# A nanobody against the bacterial UPF0235 protein C4551_00965

The surface that concerns us lies on C4551_00965, a bacterial protein of the UPF0235 family. Our nanobody covered several of its strands, the loops beside them and one face of a helix, a patch that mixes hydrophobic, polar and charged side chains. No experiment stands behind these structures or binding outcomes; all are computed predictions.

The target sequence: MGPPATFRVRARPGASRTEIAGFHGDALAVRLAAPPEKGRANRALLSFLATELRLRPSDLRIVAGSSSRDKIVEIRGLPHEELQRRLMALAGPPERR

The starting nanobody: QVQLQESGGGLVQAGGSLRLSCAASGNTFSIDTMGWYRQAPGKEREFVAGIKRGGSTNYADSVKGRFTISRDNAKNTVYLQMNSLKPEDTAVYYCAVETGGRGRGGPFLIYWGQGTQVTVSS

Modelled complex:
């Protein structure tokens, strides 16, 4: 019911695999296995985040930083507290493999 | 949740000054950074100025030396003093606050005000 929730993402395209890389300051760090071309990297980022957050890609958009590694992503359809919970679950300490 | 109320926008001639205010209410204990963004028609929202809980400030290059951000922690209020205004500063100005979850620099959610119009006429 309230306003859309937003959060910071630090995106690094050109990686060997797409993955959450923990935190970069206040931001969710994401490595992308996509070319650094802005349109392709941005689509890959939003698609990946939608999957990880269990949302549709249409629920996400970049509201700032489309041409930057430092982006602000807006989420529709989740309460702020639930988004924070999901983000903290994604960015928690790396599990060993 | 955090609610934000901006005030202080308006119409001003080039060279003039305005002071924006933004009061935060609700669950304010976890607020770390308060700041201002702006958005001109047809453009993305862009950073203007920010101030951390400890008082350190950061400014966009386009406003450095003209704008001053300050914060009153007792009132949970952030201010933007805007001097030497130019027509290029015309935008909707949004108050933004960031709250974190884990206390170690994890992802913060950003809460936004409704925005206040600043129009600088030549």
């Amino acid at each position: 019911m309230g306003p859309p929730a937003t959060f910071r993402v630090r995106a690094r395209p050109g990686a060997s695999r797409t993955e959450i890389a923990g935190f970069h300051g206040d931001a969710l760090a994401v490595r992308l296995a996509a070319p650094p071309e802005k349109g392709r990297a941005n689509r890959a980022l939003l698609s990946f985040l939608a999957t990880e957050l269990r949302l549709r890609p249409s629920d996400l958009r970049i509201v700032a930083g489309s041409s930057s590694r430092d982006k602000i992503v807006e989420i529709r359809g989740l309460p702020h507290e639930e988004l924070q919970r999901r983000l903290m679950a994604l960015a928690g300490p790396p599990e060993r493999r | 949740q955090v609610q934000l109320q901006e005030s202080g926008g308006g119409l001003v001639q080039a060279g003039g000054s305005l002071r924006l205010s933004c009061a935060a209410s609700g669950n304010t204990f976890s607020i770390d950074t308060m700041g201002w963004y702006r958005q001109a028609p047809g453009k993305e929202r862009e950073f203007v100025a920010g101030i951390k809980r400890g008082g350190s400030t950061n400014y966009a290059d386009s406003v450095k030396g003209r704008f001053t951000i300050s914060r009153d922690n007792a009132k949970n209020t952030v201010y933007l003093q805007m001097n030497s205004l130019k027509p290029e500063d015309t935008a909707v100005y949004y108050c933004a606050v960031e709250t974190g979850g884990r206390g170690r620099g994890g992802p913060f959610l950003i809460y936004w005000g409704q925005g206040t119009q600043v129009t600088v006429s030549s």

Residues are numbered sequentially along each chain, without an antibody numbering scheme. At the outset, the binder's CDR3 lay across the target's strands and helix, while its framework residues Tyr37, Glu44 and Trp112 touched the strands and a neighbouring loop. Each step mutated the best design so far, which we will call the parent.

1. Carrying R102H, the binder was predicted to attach about as firmly as the parent. Its CDR3 arginine had rested on target Met88, whereas histidine found no lasting partner. Binder Pro107 gained a backbone hydrogen bond to target Gln84, so the lost contact was perhaps either minor or offset.

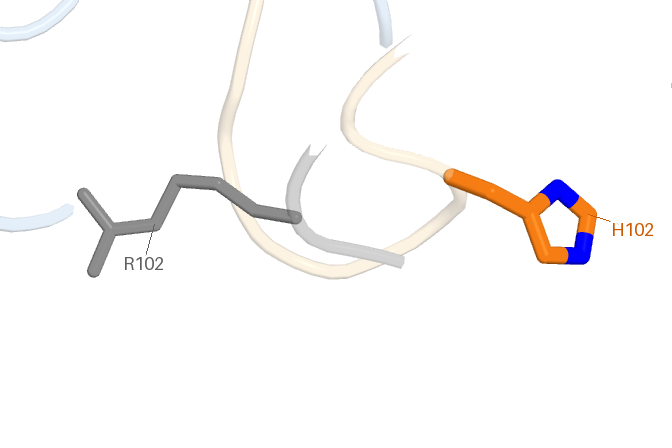
R102H, with the old binder overlaid on the new pose, the old side chain gray and the new orange; target residues, blue in other close-ups, are too distant to appear. Here and below, any dashes link polar atoms that lie close in one sampled model; the text goes by what most predictions agree on, which may be fewer bonds.

2. The I110F variant's predicted grip was far looser than before. In CDR3, Ile110 had made backbone hydrogen bonds with target Thr6 and packed against target Arg8 and Ile72. With phenylalanine, the binder could not be placed reliably, suggesting that a rigid ring fitted poorly where the backbones met.

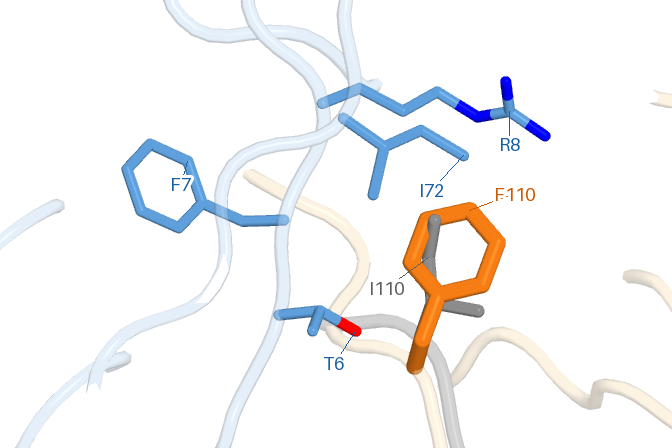
I110F beside target Thr6, Phe7, Arg8 and Ile72.

3. Adding R104P was expected to make little difference to binding. This CDR3 arginine had only grazed target Phe23 and Pro93, and proline made no persistent contact. There was apparently little here to lose.

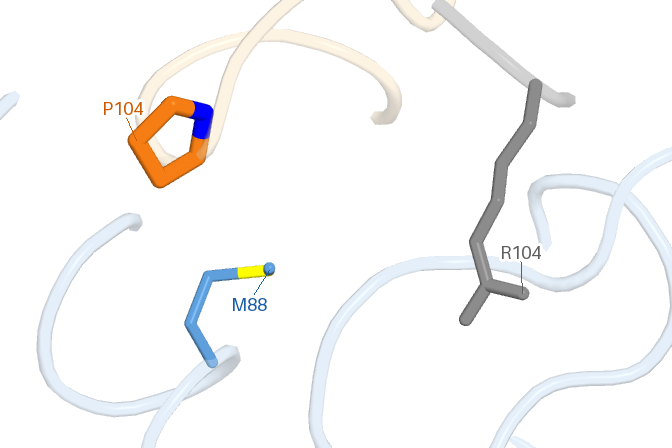
R104P near target Met88, with the old binder overlaid on the new pose.

4. Next came G106H, and predicted binding held about level. The CDR3 glycine had brushed target Phe23, Gly25 and Asp26; histidine lay against Gln84 and Met88 on the target helix. Binder Pro107 also gained a backbone hydrogen bond to target Gln84, and binder Trp112 packed against target Thr6. The extra contacts brought no clear benefit, and the mutation was left behind.

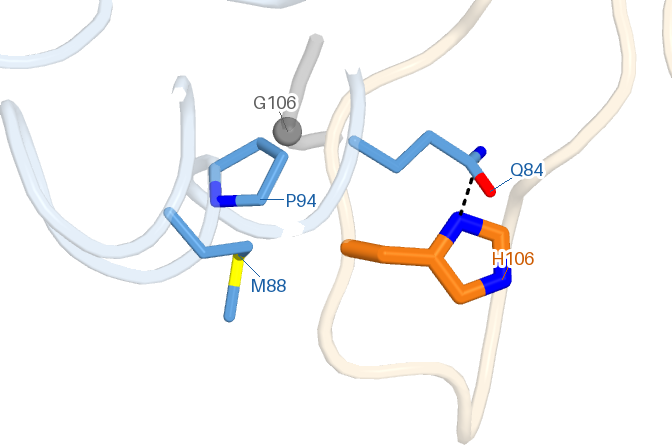
G106H with target Gln84, Met88 and Pro94, the old binder overlaid on the new pose.

5. Given T99R, I110T and Y111F together, the model expected greatly diminished binding. Of these CDR3 residues, Thr99 had lacked a regular partner, Ile110 had held the target strands, and Tyr111 had leaned on target His80. The variant had no dependable bound structure. We might suspect the smaller, more polar threonine at 110, but this step did not separate the mutations.

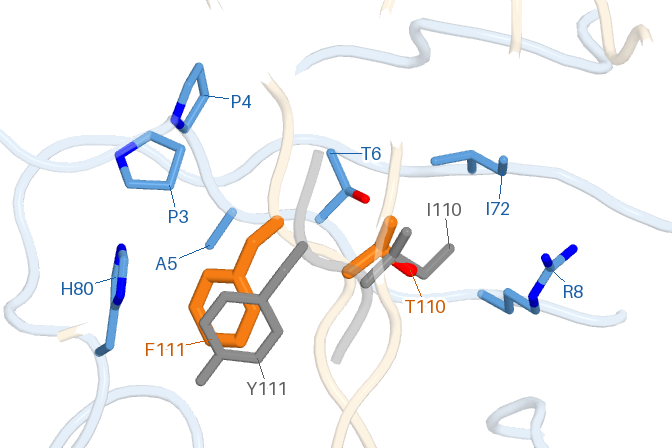
I110T and Y111F among target residues including Thr6, Arg8, Ile72 and His80.

6. Carrying G105T, the binder was predicted to attach with much the same firmness. Threonine gave up the CDR3 glycine's glancing touch on target Phe23, while binder Pro107 again picked up its backbone hydrogen bond to target Gln84. The loop seemed to have room for a side chain here.

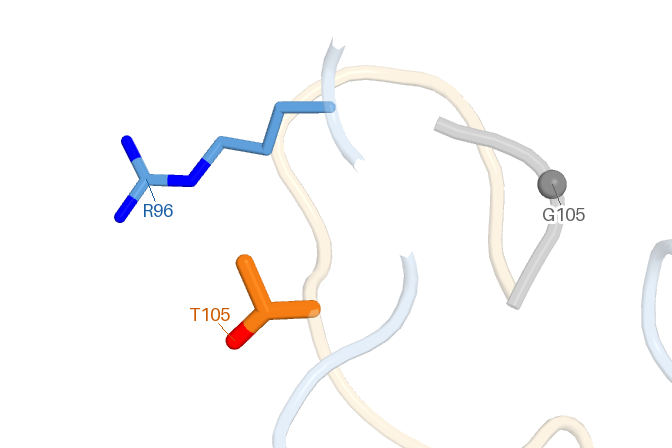
G105T near target Arg96, with the old binder overlaid on the new pose.

7. The I110Y variant's computed grip was far looser than the parent's. No trustworthy arrangement replaced isoleucine's contacts with target Thr6, Arg8 and Ile72. Tyrosine and phenylalanine had now fared alike, which pointed to their shared aromatic bulk as the likely problem.

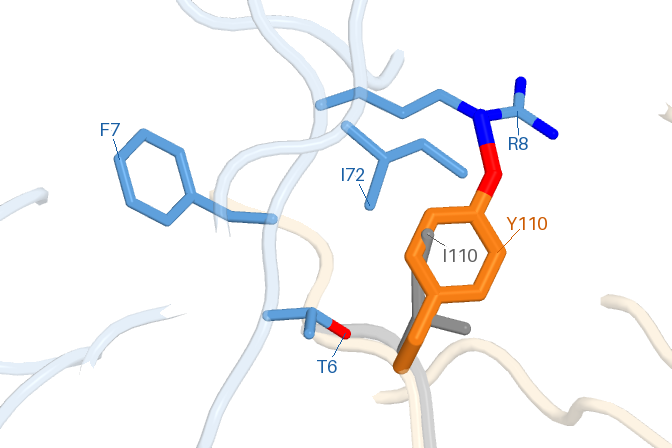
I110Y beside target Thr6, Phe7, Arg8 and Ile72.

8. Adding G105N was expected to leave binding essentially unchanged. Like threonine, asparagine lost the faint contact with target Phe23 and found no stable replacement. The starting design remained the parent.

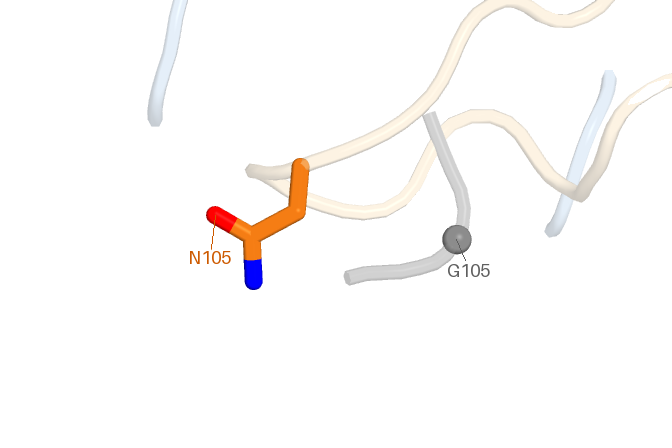
G105N, with the old binder overlaid on the new pose and no target residue near enough to draw.

9. With E98D, predicted binding improved. Both the old glutamate and the new aspartate in CDR3 formed a salt bridge with target Arg8, and both sat near the like charge of target Asp26. Aspartate is shorter by a methylene and may have held the bridge with less loss of freedom, though the contacts alone did not explain the gain. This variant became the parent.

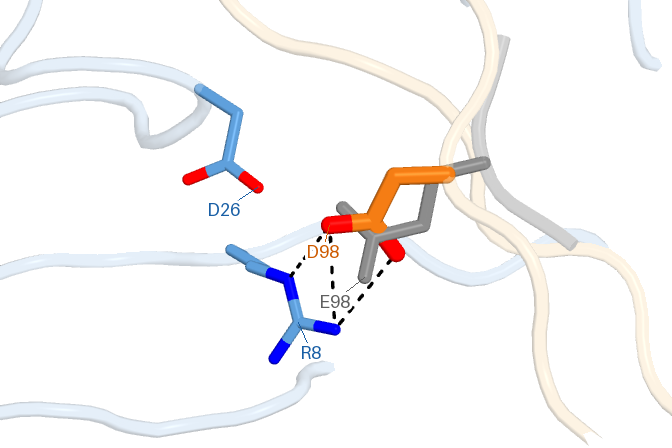
E98D with target Arg8 and Asp26.

10. Given D32K, G101S and Y111F, the model expected improved binding. In CDR1, Asp32 had made no consistent contact, but lysine formed a salt bridge with target Asp26. In CDR3, position 101 stayed disengaged, and Phe111 packed against target His80 as tyrosine had. Putting a positive charge near that target acid made chemical sense, yet no single mutation could be given the credit. All three were carried forward.

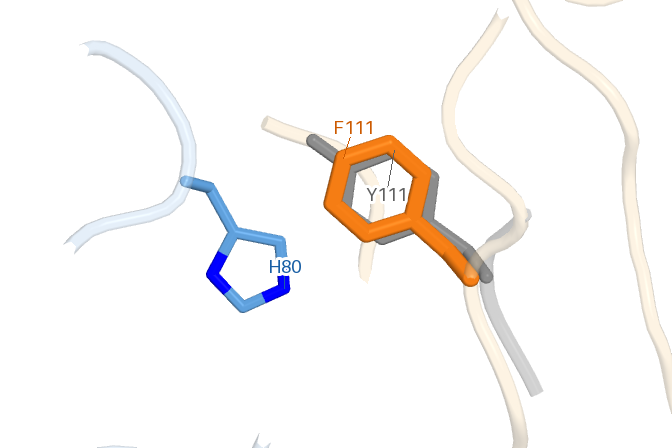
Y111F against target His80.

11. Carrying F108M, the binder was predicted to attach about as firmly as its new parent. Methionine kept both the backbone hydrogen bond and the packing that this CDR3 phenylalanine had made with target Asp26. The aromatic ring therefore seemed dispensable, although the parent stayed as it was.

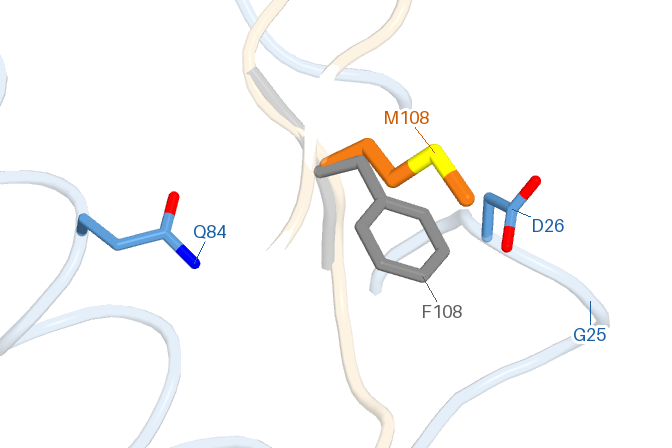
F108M with target Gly25, Asp26 and Gln84.

12. The P107R variant's modelled grip was looser than before. In CDR3, Pro107 had nestled against target Phe23, Leu28 and Leu87, with a backbone hydrogen bond to target Gln84. Arginine kept only Phe23 of these, adding a hydrogen bond to the backbone of target Gly25 and a salt bridge with target Asp26. Binder Phe108 also gained contacts with target Arg8, Phe23 and Ala27. Apparently, none of that repaid leaving the hydrophobic leucines.

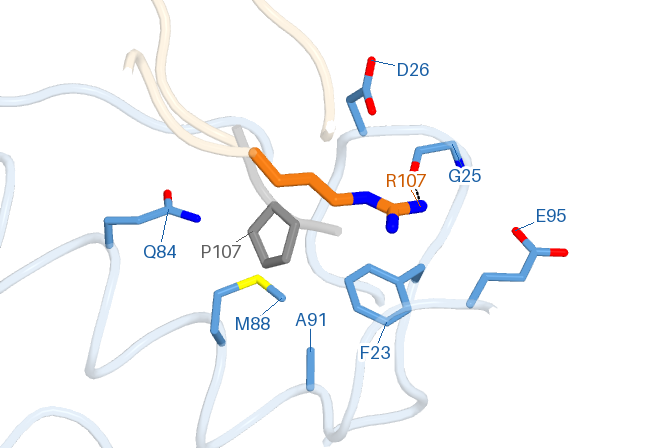
P107R among target residues including Phe23, Gly25, Asp26 and Gln84.

13. Adding K32R was expected to make binding hardly any different. Arginine kept the positive charge in CDR1 but lost lysine's salt bridge with target Asp26. That should make us cautious about crediting the bridge for step 10; overall charge, or the accompanying mutations, may have mattered more. Lysine stayed.

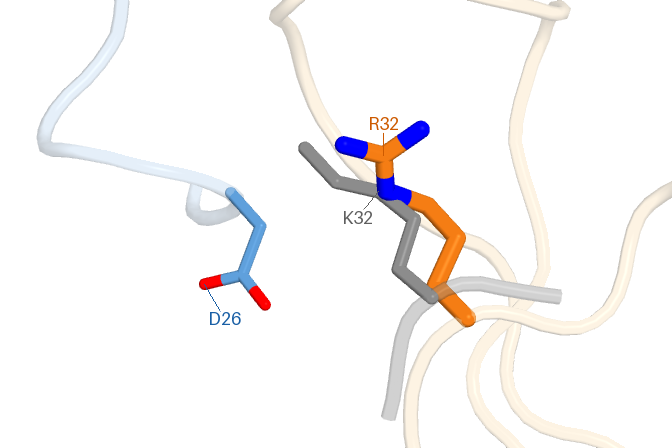
K32R with target Asp26.

14. When it came to D98Y, predicted binding worsened sharply. Tyrosine packed against target Arg8 but could not replace aspartate's salt bridge, and binder Tyr37 lost its hydrogen bond to the same arginine. Binder Glu44 gained packing against target Val63. The likely lesson was that target Arg8 favored an acidic partner, even with target Asp26 close by.

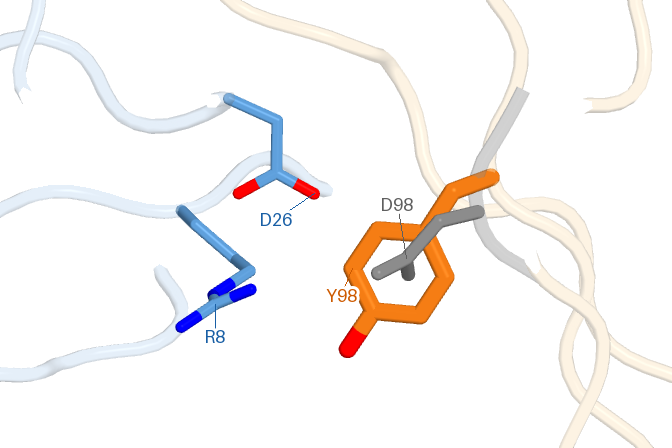
D98Y with target Arg8 and Asp26.

15. Given P107V, the model expected roughly unaltered binding. Valine preserved proline's contacts with target Phe23, Leu28, Leu87 and Gln84 and also reached target Phe7, while binder Leu109 lost its packing against target Leu83. A compact hydrophobic substitute seemed acceptable in this parent, but proline was retained.

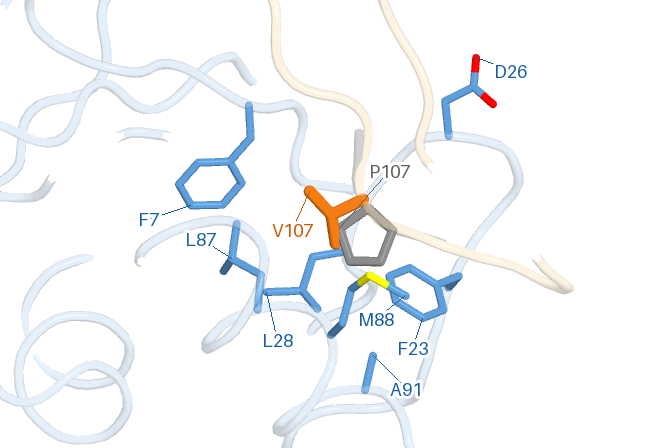
P107V among target residues including Phe7, Phe23, Leu28 and Leu87.

16. Carrying F29D, P107I and I110L, the binder was predicted to attach less firmly. Position 29 in CDR1 had no settled contact before or after. Binder Ile107 kept proline's partners and added target Phe7 and Met88. Binder Leu110 kept the backbone hydrogen bonds and packed against target Thr6, Phe7 and Arg8, but lost target Ile72. That loss was a plausible cause, though crowding at 107 or a disturbed CDR1 could also have contributed.

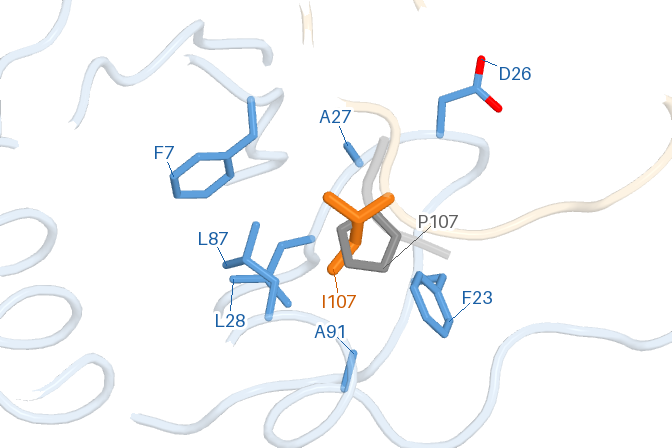
P107I among target residues including Phe7, Phe23, Leu28 and Leu87.

17. The F108G variant's predicted grip was tighter than before. Glycine surrendered phenylalanine's packing and backbone hydrogen bond with target Asp26 and merely skimmed the surface. Its neighbours gained, however: binder Leu109 made a backbone hydrogen bond to target Gln84, and binder Ile110 packed against target Phe7. Since methionine had changed little, removing bulk or freeing the backbone may have let the loop settle. This variant became the parent.

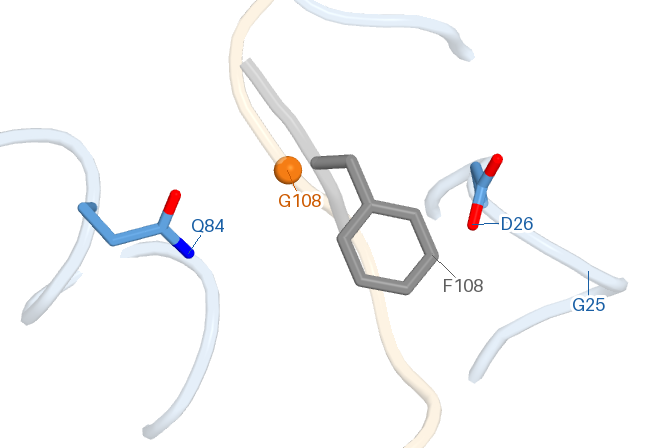
F108G with target Gly25, Asp26 and Gln84.

18. Adding G105K, G106S and P107N was expected to make binding much weaker. Binder positions 105 and 106 touched the target only lightly, before and after. Binder Pro107 had by now covered target Phe23, Leu28, Leu87, Met88 and Ala91, whereas asparagine retained only Met88. The backbone hydrogen bonds from 107 and 109 to target Gln84 also vanished, although Leu109 now packed against it. A polar amide probably suited this hydrophobic patch poorly, but replacing the flexible glycines may have hurt too.

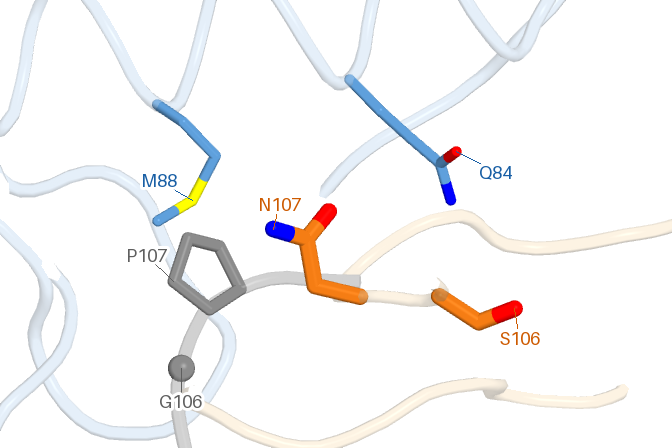
P107N and G106S with target Gln84 and Met88, the old binder overlaid on the new pose.

19. P107V then returned in the Gly108 parent, and predicted binding worsened. Valine kept target Leu28, Leu87 and Gln84 and reached target Phe7, but lost target Phe23, Met88 and Ala91. The contacts that binder Leu109 and Ile110 had gained in step 17 also disappeared. The same mutation had been neutral in step 15, so proline's rigidity may have mattered more beside a flexible glycine.

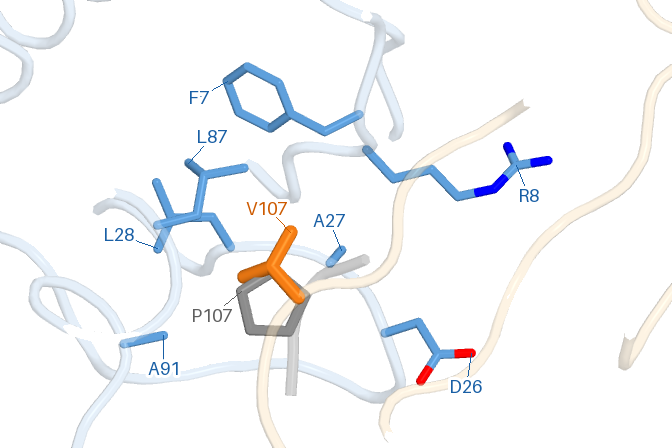
P107V among target residues including Phe7, Leu28, Leu87 and Ala91.

The best design was therefore the one from step 17, carrying D32K, E98D, G101S, F108G and Y111F. Its predicted binding was far better than the starting nanobody's, and its interface was modelled with confidence.

The final sequence: QVQLQESGGGLVQAGGSLRLSCAASGNTFSIKTMGWYRQAPGKEREFVAGIKRGGSTNYADSVKGRFTISRDNAKNTVYLQMNSLKPEDTAVYYCAVDTGSRGRGGPGLIFWGQGTQVTVSS

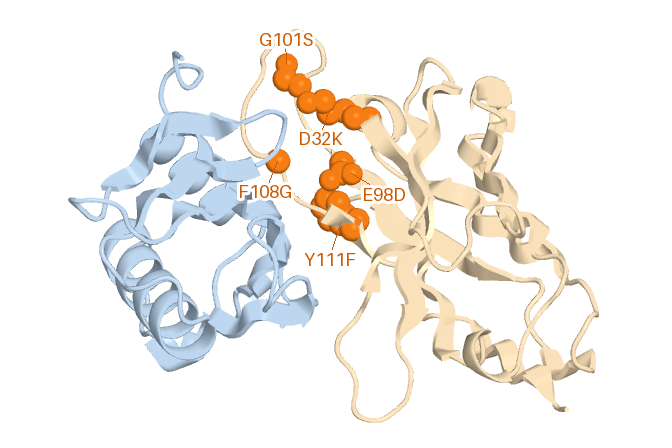
The whole final complex, with the target pale blue, the binder pale orange and side chains that differ from the start as orange spheres.

So what did this target want from a binder? The predictions favored an interface built around CDR3 positions 107 to 111. Proline at 107 covered the target's hydrophobic patch around Phe23, Leu28 and Leu87, and glycine at 108 appeared to help its neighbours settle. Isoleucine at 110 paired its backbone with target Thr6 while its branched side chain reached target Ile72. Hydrophobic Leu109 and an aromatic ring at 111 met the target helix. Framework Tyr37, Glu44, Arg45 and Trp112 extended the interface, although these, like Leu109, were never varied.

The predictions also favored an acid at binder position 98, preferably aspartate, facing target Arg8. A positive residue at binder position 32 was compatible, with its own contribution unproven, and single changes at 102, 104, 105 and 106 mattered little. They argued against aromatic rings at 110, trading the acid at 98 for tyrosine, and charged or, less certainly, polar side chains at 107. Once glycine occupied 108, they favored keeping proline at 107 even over valine.